Client: The target is an HxlR family DNA-binding transcriptional regulator from Rosenbergiella.

Target sequence: MDIIKSSRYHTYDRAACAVEATLELISGKGKGLILFYLANEPLRFNELEKRFYPISARTLTKQLRELEYFGLILREVSAETPPKVEYSLTMAGRSLKPLIDQLERWGNEHAITLITNARNQERR

Starting antibody Fv, heavy (H:) and light (L:) chains, each numbered sequentially: VH: EVQLVESGGGLVQPGGSLRLSCAASGFTDSSGGMHWVRQAPGKGLEWVAYIIPGLGYTDYADSVKGRFTISADTSKNTAYLQMNSLRAEDTAVYYCSRLKYIGGMPYGSAYWGQGTLVTVSS VL: DIQMTQSPSSLSASVGDRVTITCRASQAVRNFLAWYQQKPGKAPKLLIYAVSSLQSGVPSRFSGSGSGTDFTLTISSLQPEDFATYYCQSSLKYVTFGQGTKVEIK

The two are predicted to dock like this:
Amino acid sequence: MDIIKSSRYHTYDRAACAVEATLELISGKGKGLILFYLANEPLRFNELEKRFYPISARTLTKQLRELEYFGLILREVSAETPPKVEYSLTMAGRSLKPLIDQLERWGNEHAITLITNARNQERR
Amino acid sequence: EVQLVESGGGLVQPGGSLRLSCAASGFTDSSGGMHWVRQAPGKGLEWVAYIIPGLGYTDYADSVKGRFTISADTSKNTAYLQMNSLRAEDTAVYYCSRLKYIGGMPYGSAYWGQGTLVTVSS
Amino acid sequence: DIQMTQSPSSLSASVGDRVTITCRASQAVRNFLAWYQQKPGKAPKLLIYAVSSLQSGVPSRFSGSGSGTDFTLTISSLQPEDFATYYCQSSLKYVTFGQGTKVEIK
Repeated sequence: MDIIKSSRYHTYDRAACAVEATLELISGKGKGLILFYLANEPLRFNELEKRFYPISARTLTKQLRELEYFGLILREVSAETPPKVEYSLTMAGRSLKPLIDQLERWGNEHAITLITNARNQERR
Repeated sequence: EVQLVESGGGLVQPGGSLRLSCAASGFTDSSGGMHWVRQAPGKGLEWVAYIIPGLGYTDYADSVKGRFTISADTSKNTAYLQMNSLRAEDTAVYYCSRLKYIGGMPYGSAYWGQGTLVTVSS
Repeated sequence: DIQMTQSPSSLSASVGDRVTITCRASQAVRNFLAWYQQKPGKAPKLLIYAVSSLQSGVPSRFSGSGSGTDFTLTISSLQPEDFATYYCQSSLKYVTFGQGTKVEIK
């Protein structure tokens, strides 16, 4: 999949364009969660799927493929019988950890409340 | 002109400490990734530690984790390697180097200092 | 971790020879593969990045090729200044160097 080829920007030579490039790489249903979980340890597909509930296995597969395409994760197949498939972060993927940690912190402090308040206002 | 200059090497006893410095000049982006690579006498290259100062990201080789600390002062364009609990196997020339980024991806090390020798001996 | 294995560990060659050094990764490294030259007492010098891209200032007699797990550095016509040790390196998972290949005068 060619998310970069469908970018809204021809170049990423401005600070605002760099922010948009980052969001294009990591936005998508569950990508933040995948990066968050893999930042702690390598995980097998079924371990990610368990943490990804109720998001479908089909959606998880798609997000993993996109992250792998961009070089943020890698898929390793063991020589064991049966073969063990693990996902882990690449060097570039691990360098996102401080950003993911800050997103989690801001989410806990602000985003959950903002979303909840907006939904409660709509129910009135 | 782009330059990296290491300093702080020397002779130290096992269990001792040293702090290496890597002063960078001529770079247009002082927040880019920097790393330390060492080479024991007559041996190959071994990666030691990595920092992206702008992101606050650090990582270490297993052989030095818990004993070495990489840091940076972006106002001085300088990276540091604090080496504690030194062992004989830490004897090496220590190079600082800066990664080459293409499209935000790290593709090897285009810039190297001349190295500083650390000798850990009784 | 991804292990990088170079072959041969050393070789002897004459000026003008075509020299080929191989690097095998324990798993696919995509295009995160670089080659370095190092002369005694000097820092390594980047030759090739992204498998086949020539670093600025490096002579065109150096070339890189390969994909997946198998990569090659080629020196098309060896020059006196090319007698050195050569390292491959991956940066996909961690920064990992091959053990080196020493190119000596025959």

Consultant: Every structure and outcome here comes from computational prediction, not from an assay.

Client: Does H:L55R+H:D59E push affinity up or down?

Consultant: Far down, in the prediction, with no reliable pose. In the starting CDR-H2, H:Leu55 packs against target Ser95, and H:Asp59 forms a salt bridge with target Arg94. Arginine may bring unwelcome charge near Arg94, or the longer glutamate may misalign the bridge; their effects cannot be separated.

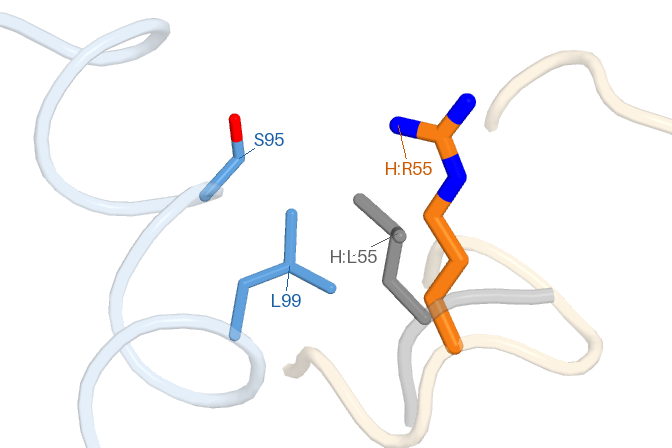
H:L55R overlaid on the earlier pose near target Ser95 and Leu99, with the old side chain gray, the new orange and the target blue. Each close-up shows one of several predicted models, with close polar atoms joined by dashes; the description keeps to bonds found in a majority of the models.

Client: How should L:K93Y rank against the starting design?

Consultant: Far below it in predicted binding. L:Lys93 in CDR-L3 packs on target Leu74 and pairs with Glu76, while backbone hydrogen bonds link it to Met91 and Arg94. Tyrosine gives no dependable pose, perhaps because a bulky, neutral ring cannot replace a slender, charged chain.

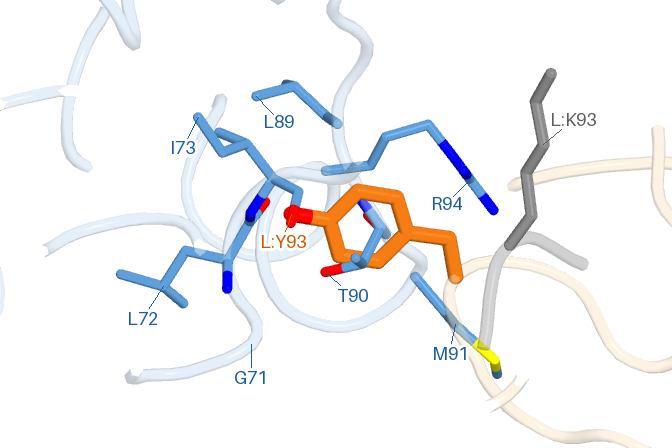
L:K93Y overlaid on the earlier pose near target Thr90, Met91 and Arg94.

Client: Would H:G108S outcompete the starting design?

Consultant: Yes, the prediction suggests so, and it becomes the working design. Neither residue at this CDR-H3 position holds a steady target contact, and H:Met105 stops packing on target Gly71. Contacts do not explain the gain, though serine might restrain the loop.

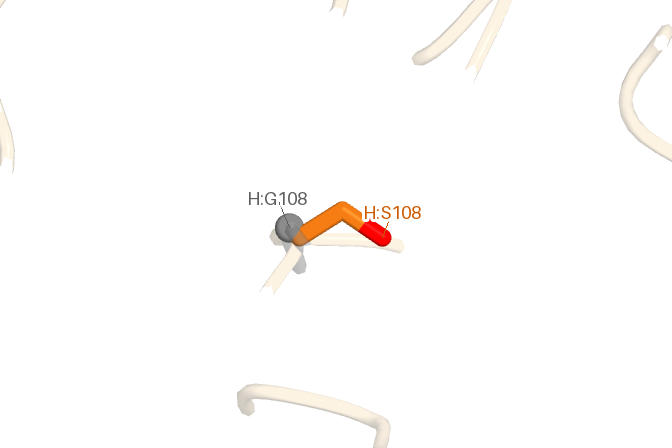
H:G108S, with no target residue close enough to draw.

Client: Does this working design bind better with L:K93Y?

Consultant: No, it is predicted to bind far worse, again without a trustworthy pose. Here L:Lys93 lies against target Leu74 and Glu76, with the same salt bridge and backbone bonds. Losing on both backgrounds suggests that lysine's shape and charge matter.

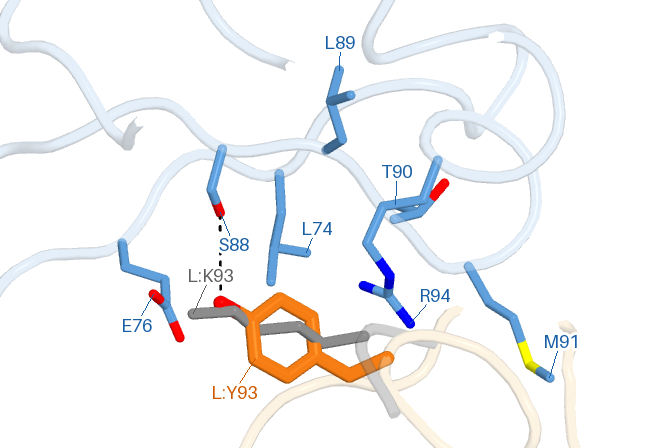
L:K93Y among target Leu74, Glu76, Met91 and Arg94.

Client: If H:D59L+L:Y94Q were the only difference, would binding stay the same?

Consultant: No, predicted binding decreases. H:Leu59 packs on target Met91 but gives up aspartate's bridge to Arg94. In CDR-L3, L:Tyr94 rests against that arginine, whereas glutamine only grazes Met91. H:Tyr57 also loses its hydrogen bond to Arg94, and L:Gln27 its packing on target Glu76. Stripping Arg94 of partners probably costs more than the new packing repays.

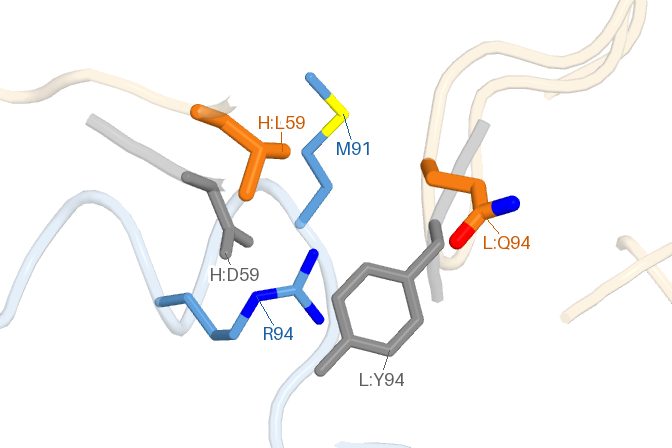
H:D59L+L:Y94Q beside target Met91 and Arg94.

Client: Would H:L99G+H:S109F bind better or worse than the working design?

Consultant: Better, by prediction, so both carry forward. In CDR-H3, H:Leu99 only brushes target Met91, and neither new residue makes steady contact. Elsewhere, framework H:Trp47 gains packing on target Met91, H:Leu55 on Pro98 and L:Phe32 on Gly71, although H:Tyr57 loses its hydrogen bond to Arg94. The pair may reshape the loop and let the antibody settle differently.

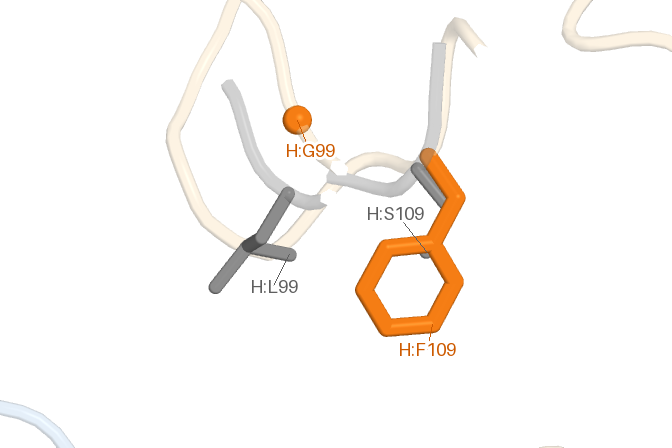
H:L99G+H:S109F, with the old binder overlaid on the new pose and no target residue close enough to draw.

Client: Which way does H:Y50R+H:L55I move affinity?

Consultant: Down, as modelled. In CDR-H2, H:Tyr50 packs on target Met91. Arginine keeps that contact and adds a hydrogen bond to Met91's backbone, but puts positive charge close to target Arg94. Meanwhile, H:Leu55 packs on target Pro98 and Leu99, whereas isoleucine just skims Ser95 and Pro98. Repulsion, looser packing or both could be responsible.

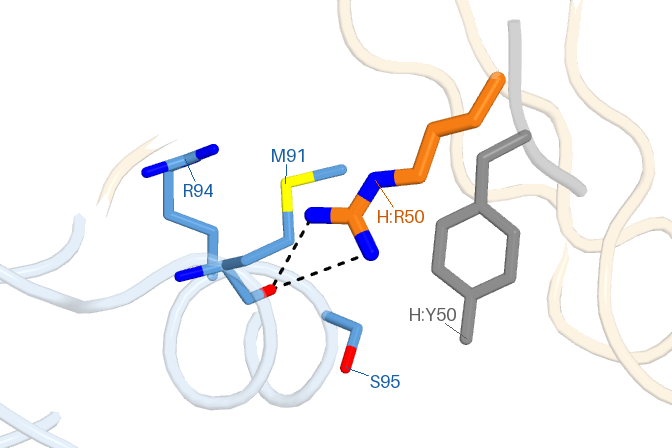
H:Y50R near target Met91, Arg94 and Ser95.

Client: Where does H:S31D+L:S53N rank against the working design?

Consultant: Level with it in the predictions, so neither mutation is kept. These CDR-H1 and CDR-L2 positions have no steady target contact before or after, so the new polar groups presumably find no partner.

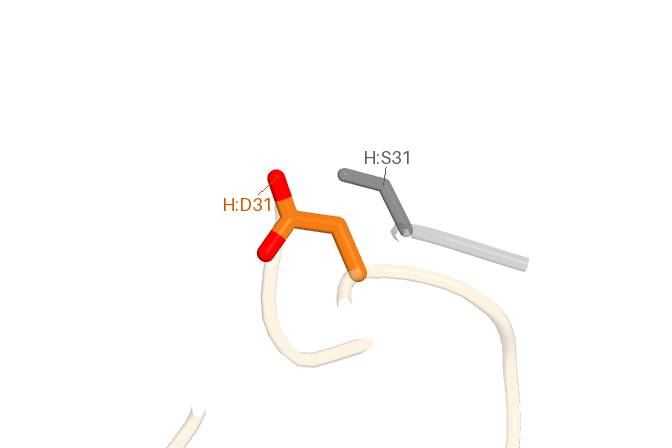
H:S31D, with no target residue within drawing range.

Client: Would H:I52L outcompete the working design?

Consultant: Plausibly not; they are predicted to be evenly matched, and isoleucine stays. Both residues sit at the fringe of target Ser95, so moving the branch of this CDR-H2 side chain seems to matter little.

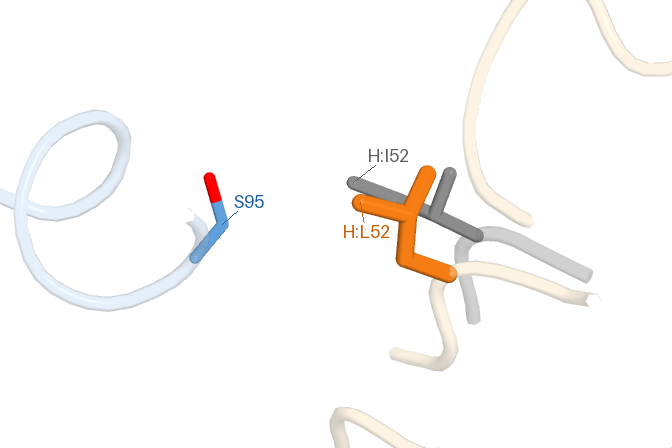
H:I52L beside target Ser95.

Client: Is binding better with H:L55N+L:L92G?

Consultant: No, it is computed to be far worse, with no convincing pose. H:Leu55 covers target Pro98 and Leu99, a nonpolar patch that asparagine probably suits poorly. L:Leu92 in CDR-L3 packs on target Thr90 and shares a backbone hydrogen bond with Met91. Glycine removes the side chain and may loosen that backbone. Either mutation could dominate.

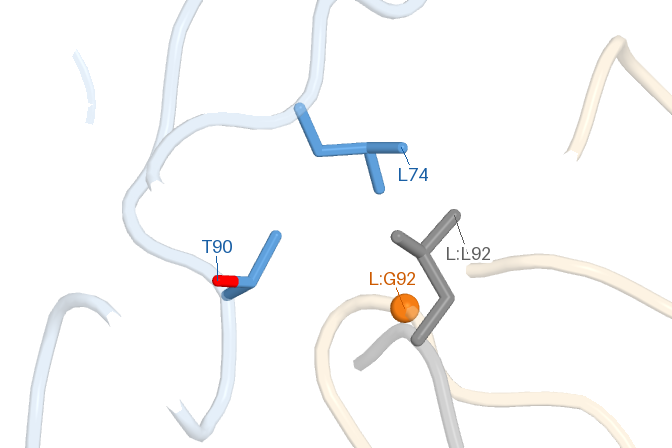
L:L92G near target Leu74 and Thr90.

Client: With H:S31D as the only difference, would binding stay the same?

Consultant: Yes, predicted binding is about the same, and serine stays. Neither residue steadily touches the target, so the added charge appears to have nothing to act on.

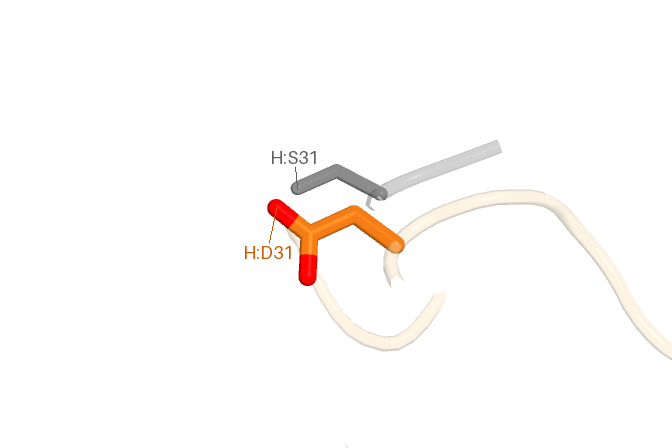
H:S31D, with no target residue near enough to show.

Client: Would H:I52L+H:G103P bind better or worse?

Consultant: Neither; the prediction is about even, and the pair is dropped. H:Leu52 lacks isoleucine's faint contact with target Ser95, and CDR-H3 position 103 has no steady contact either way. The loop apparently tolerates proline's stiffness without profiting from it.

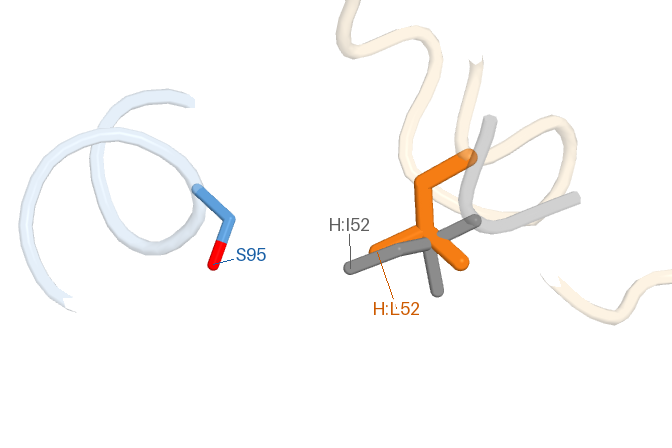
H:I52L, with target Ser95 alongside.

Client: What is your view of H:I52L+L:F32Y: affinity up or down?

Consultant: Neither direction, the prediction suggests, so the working design stands. H:Leu52 grazes target Ser95, as isoleucine does. In CDR-L1, L:Phe32 packs on target Gly71, while tyrosine only brushes Phe70 and Gly71. That packing seems dispensable.

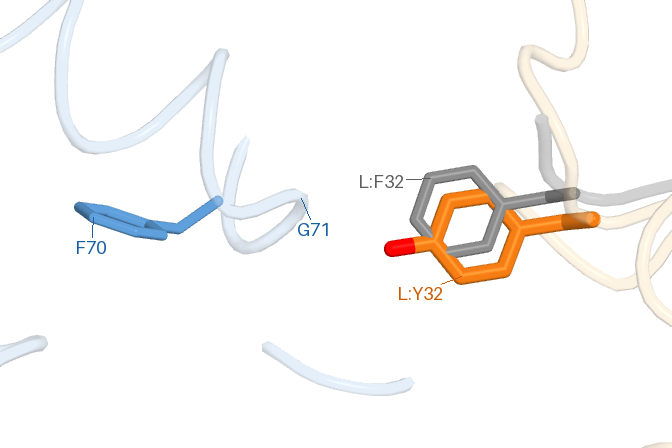
L:F32Y near target Phe70 and Gly71.

Client: How should H:Y101P+L:V51A rank against the working design?

Consultant: Above it in predicted binding, and both mutations are kept. Neither position, in CDR-H3 and CDR-L2 respectively, steadily contacts the target before or after. L:Gln27 even loses its hydrogen bond to target Glu76, and L:Phe32 its packing on Gly71. The contacts leave this gain unexplained; altered loop shape is one possibility.

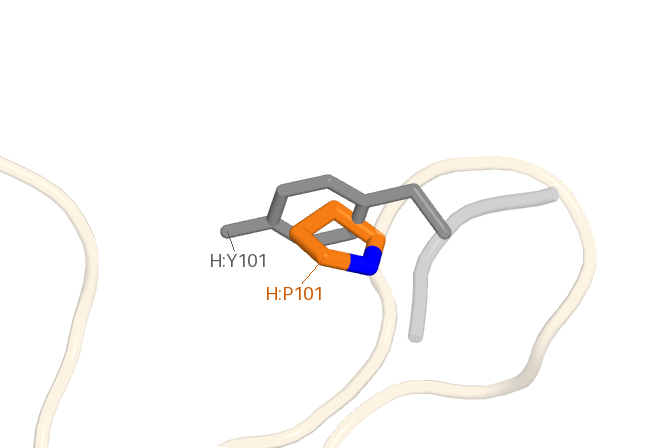
H:Y101P, with no target residue close enough to draw.

Client: Would H:Y57N outcompete the working design?

Consultant: No, it is predicted to lose. H:Tyr57 in CDR-H2 lies across target Arg94, Ser95 and Pro98. Asparagine keeps the latter two contacts but trades packing on Arg94 for a hydrogen bond to its backbone. H:Tyr107 also loses its bond to the backbone of target Ala92. The broad aromatic ring probably suits this surface better than a small amide.

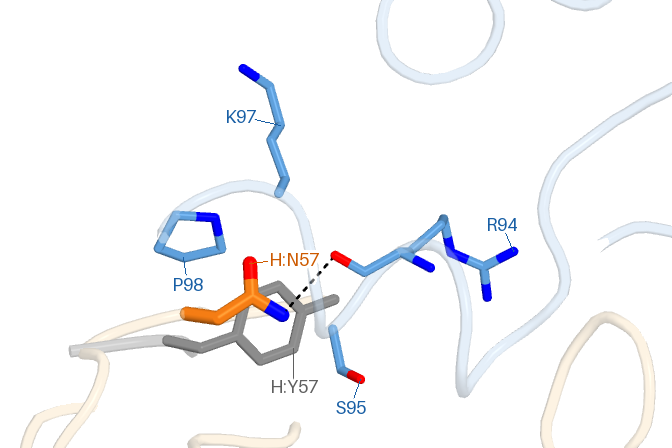
H:Y57N near target Arg94, Ser95, Lys97 and Pro98.

Client: Which design is best overall?

Consultant: The one carrying H:L99G+H:Y101P+H:G108S+H:S109F+L:V51A. It is predicted to bind far better than the start, with moderate confidence in its interface.

Final sequence: VH: EVQLVESGGGLVQPGGSLRLSCAASGFTDSSGGMHWVRQAPGKGLEWVAYIIPGLGYTDYADSVKGRFTISADTSKNTAYLQMNSLRAEDTAVYYCSRGKPIGGMPYSFAYWGQGTLVTVSS VL: DIQMTQSPSSLSASVGDRVTITCRASQAVRNFLAWYQQKPGKAPKLLIYAASSLQSGVPSRFSGSGSGTDFTLTISSLQPEDFATYYCQSSLKYVTFGQGTKVEIK

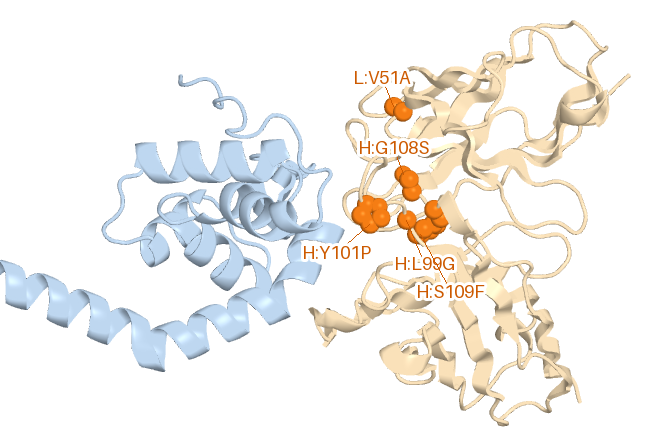
The final complex, with the target pale blue, the binder pale orange and side chains that differ from the start as orange spheres.

Client: What does this target want from a binder?

Consultant: The predictions favor nonpolar cover around target Met91, supplied by H:Trp47, H:Tyr107 and L:Val95, and charged partners nearby: H:Asp59 for target Arg94 and L:Lys93 for target Glu76. Along the helix bearing Arg94 and Pro98, they favor aromatic H:Tyr57 and, less certainly, H:Leu55. L:Leu92 packs on target Thr90 and bonds to Met91's backbone, L:Arg30 bonds to the backbone of target Glu68 and Tyr69, and H:Ile102 rests on target Asp13.

They argue against tyrosine at L:93 and asparagine at H:57. From paired mutations only, they also disfavor extra positive charge near Arg94, losing its acidic partner, and giving up leucine at H:55 or L:92. Every predicted gain involves CDR-H3 mutations with no steady target contact, which suggests preserving the contacting side chains while varying the residues that shape this loop.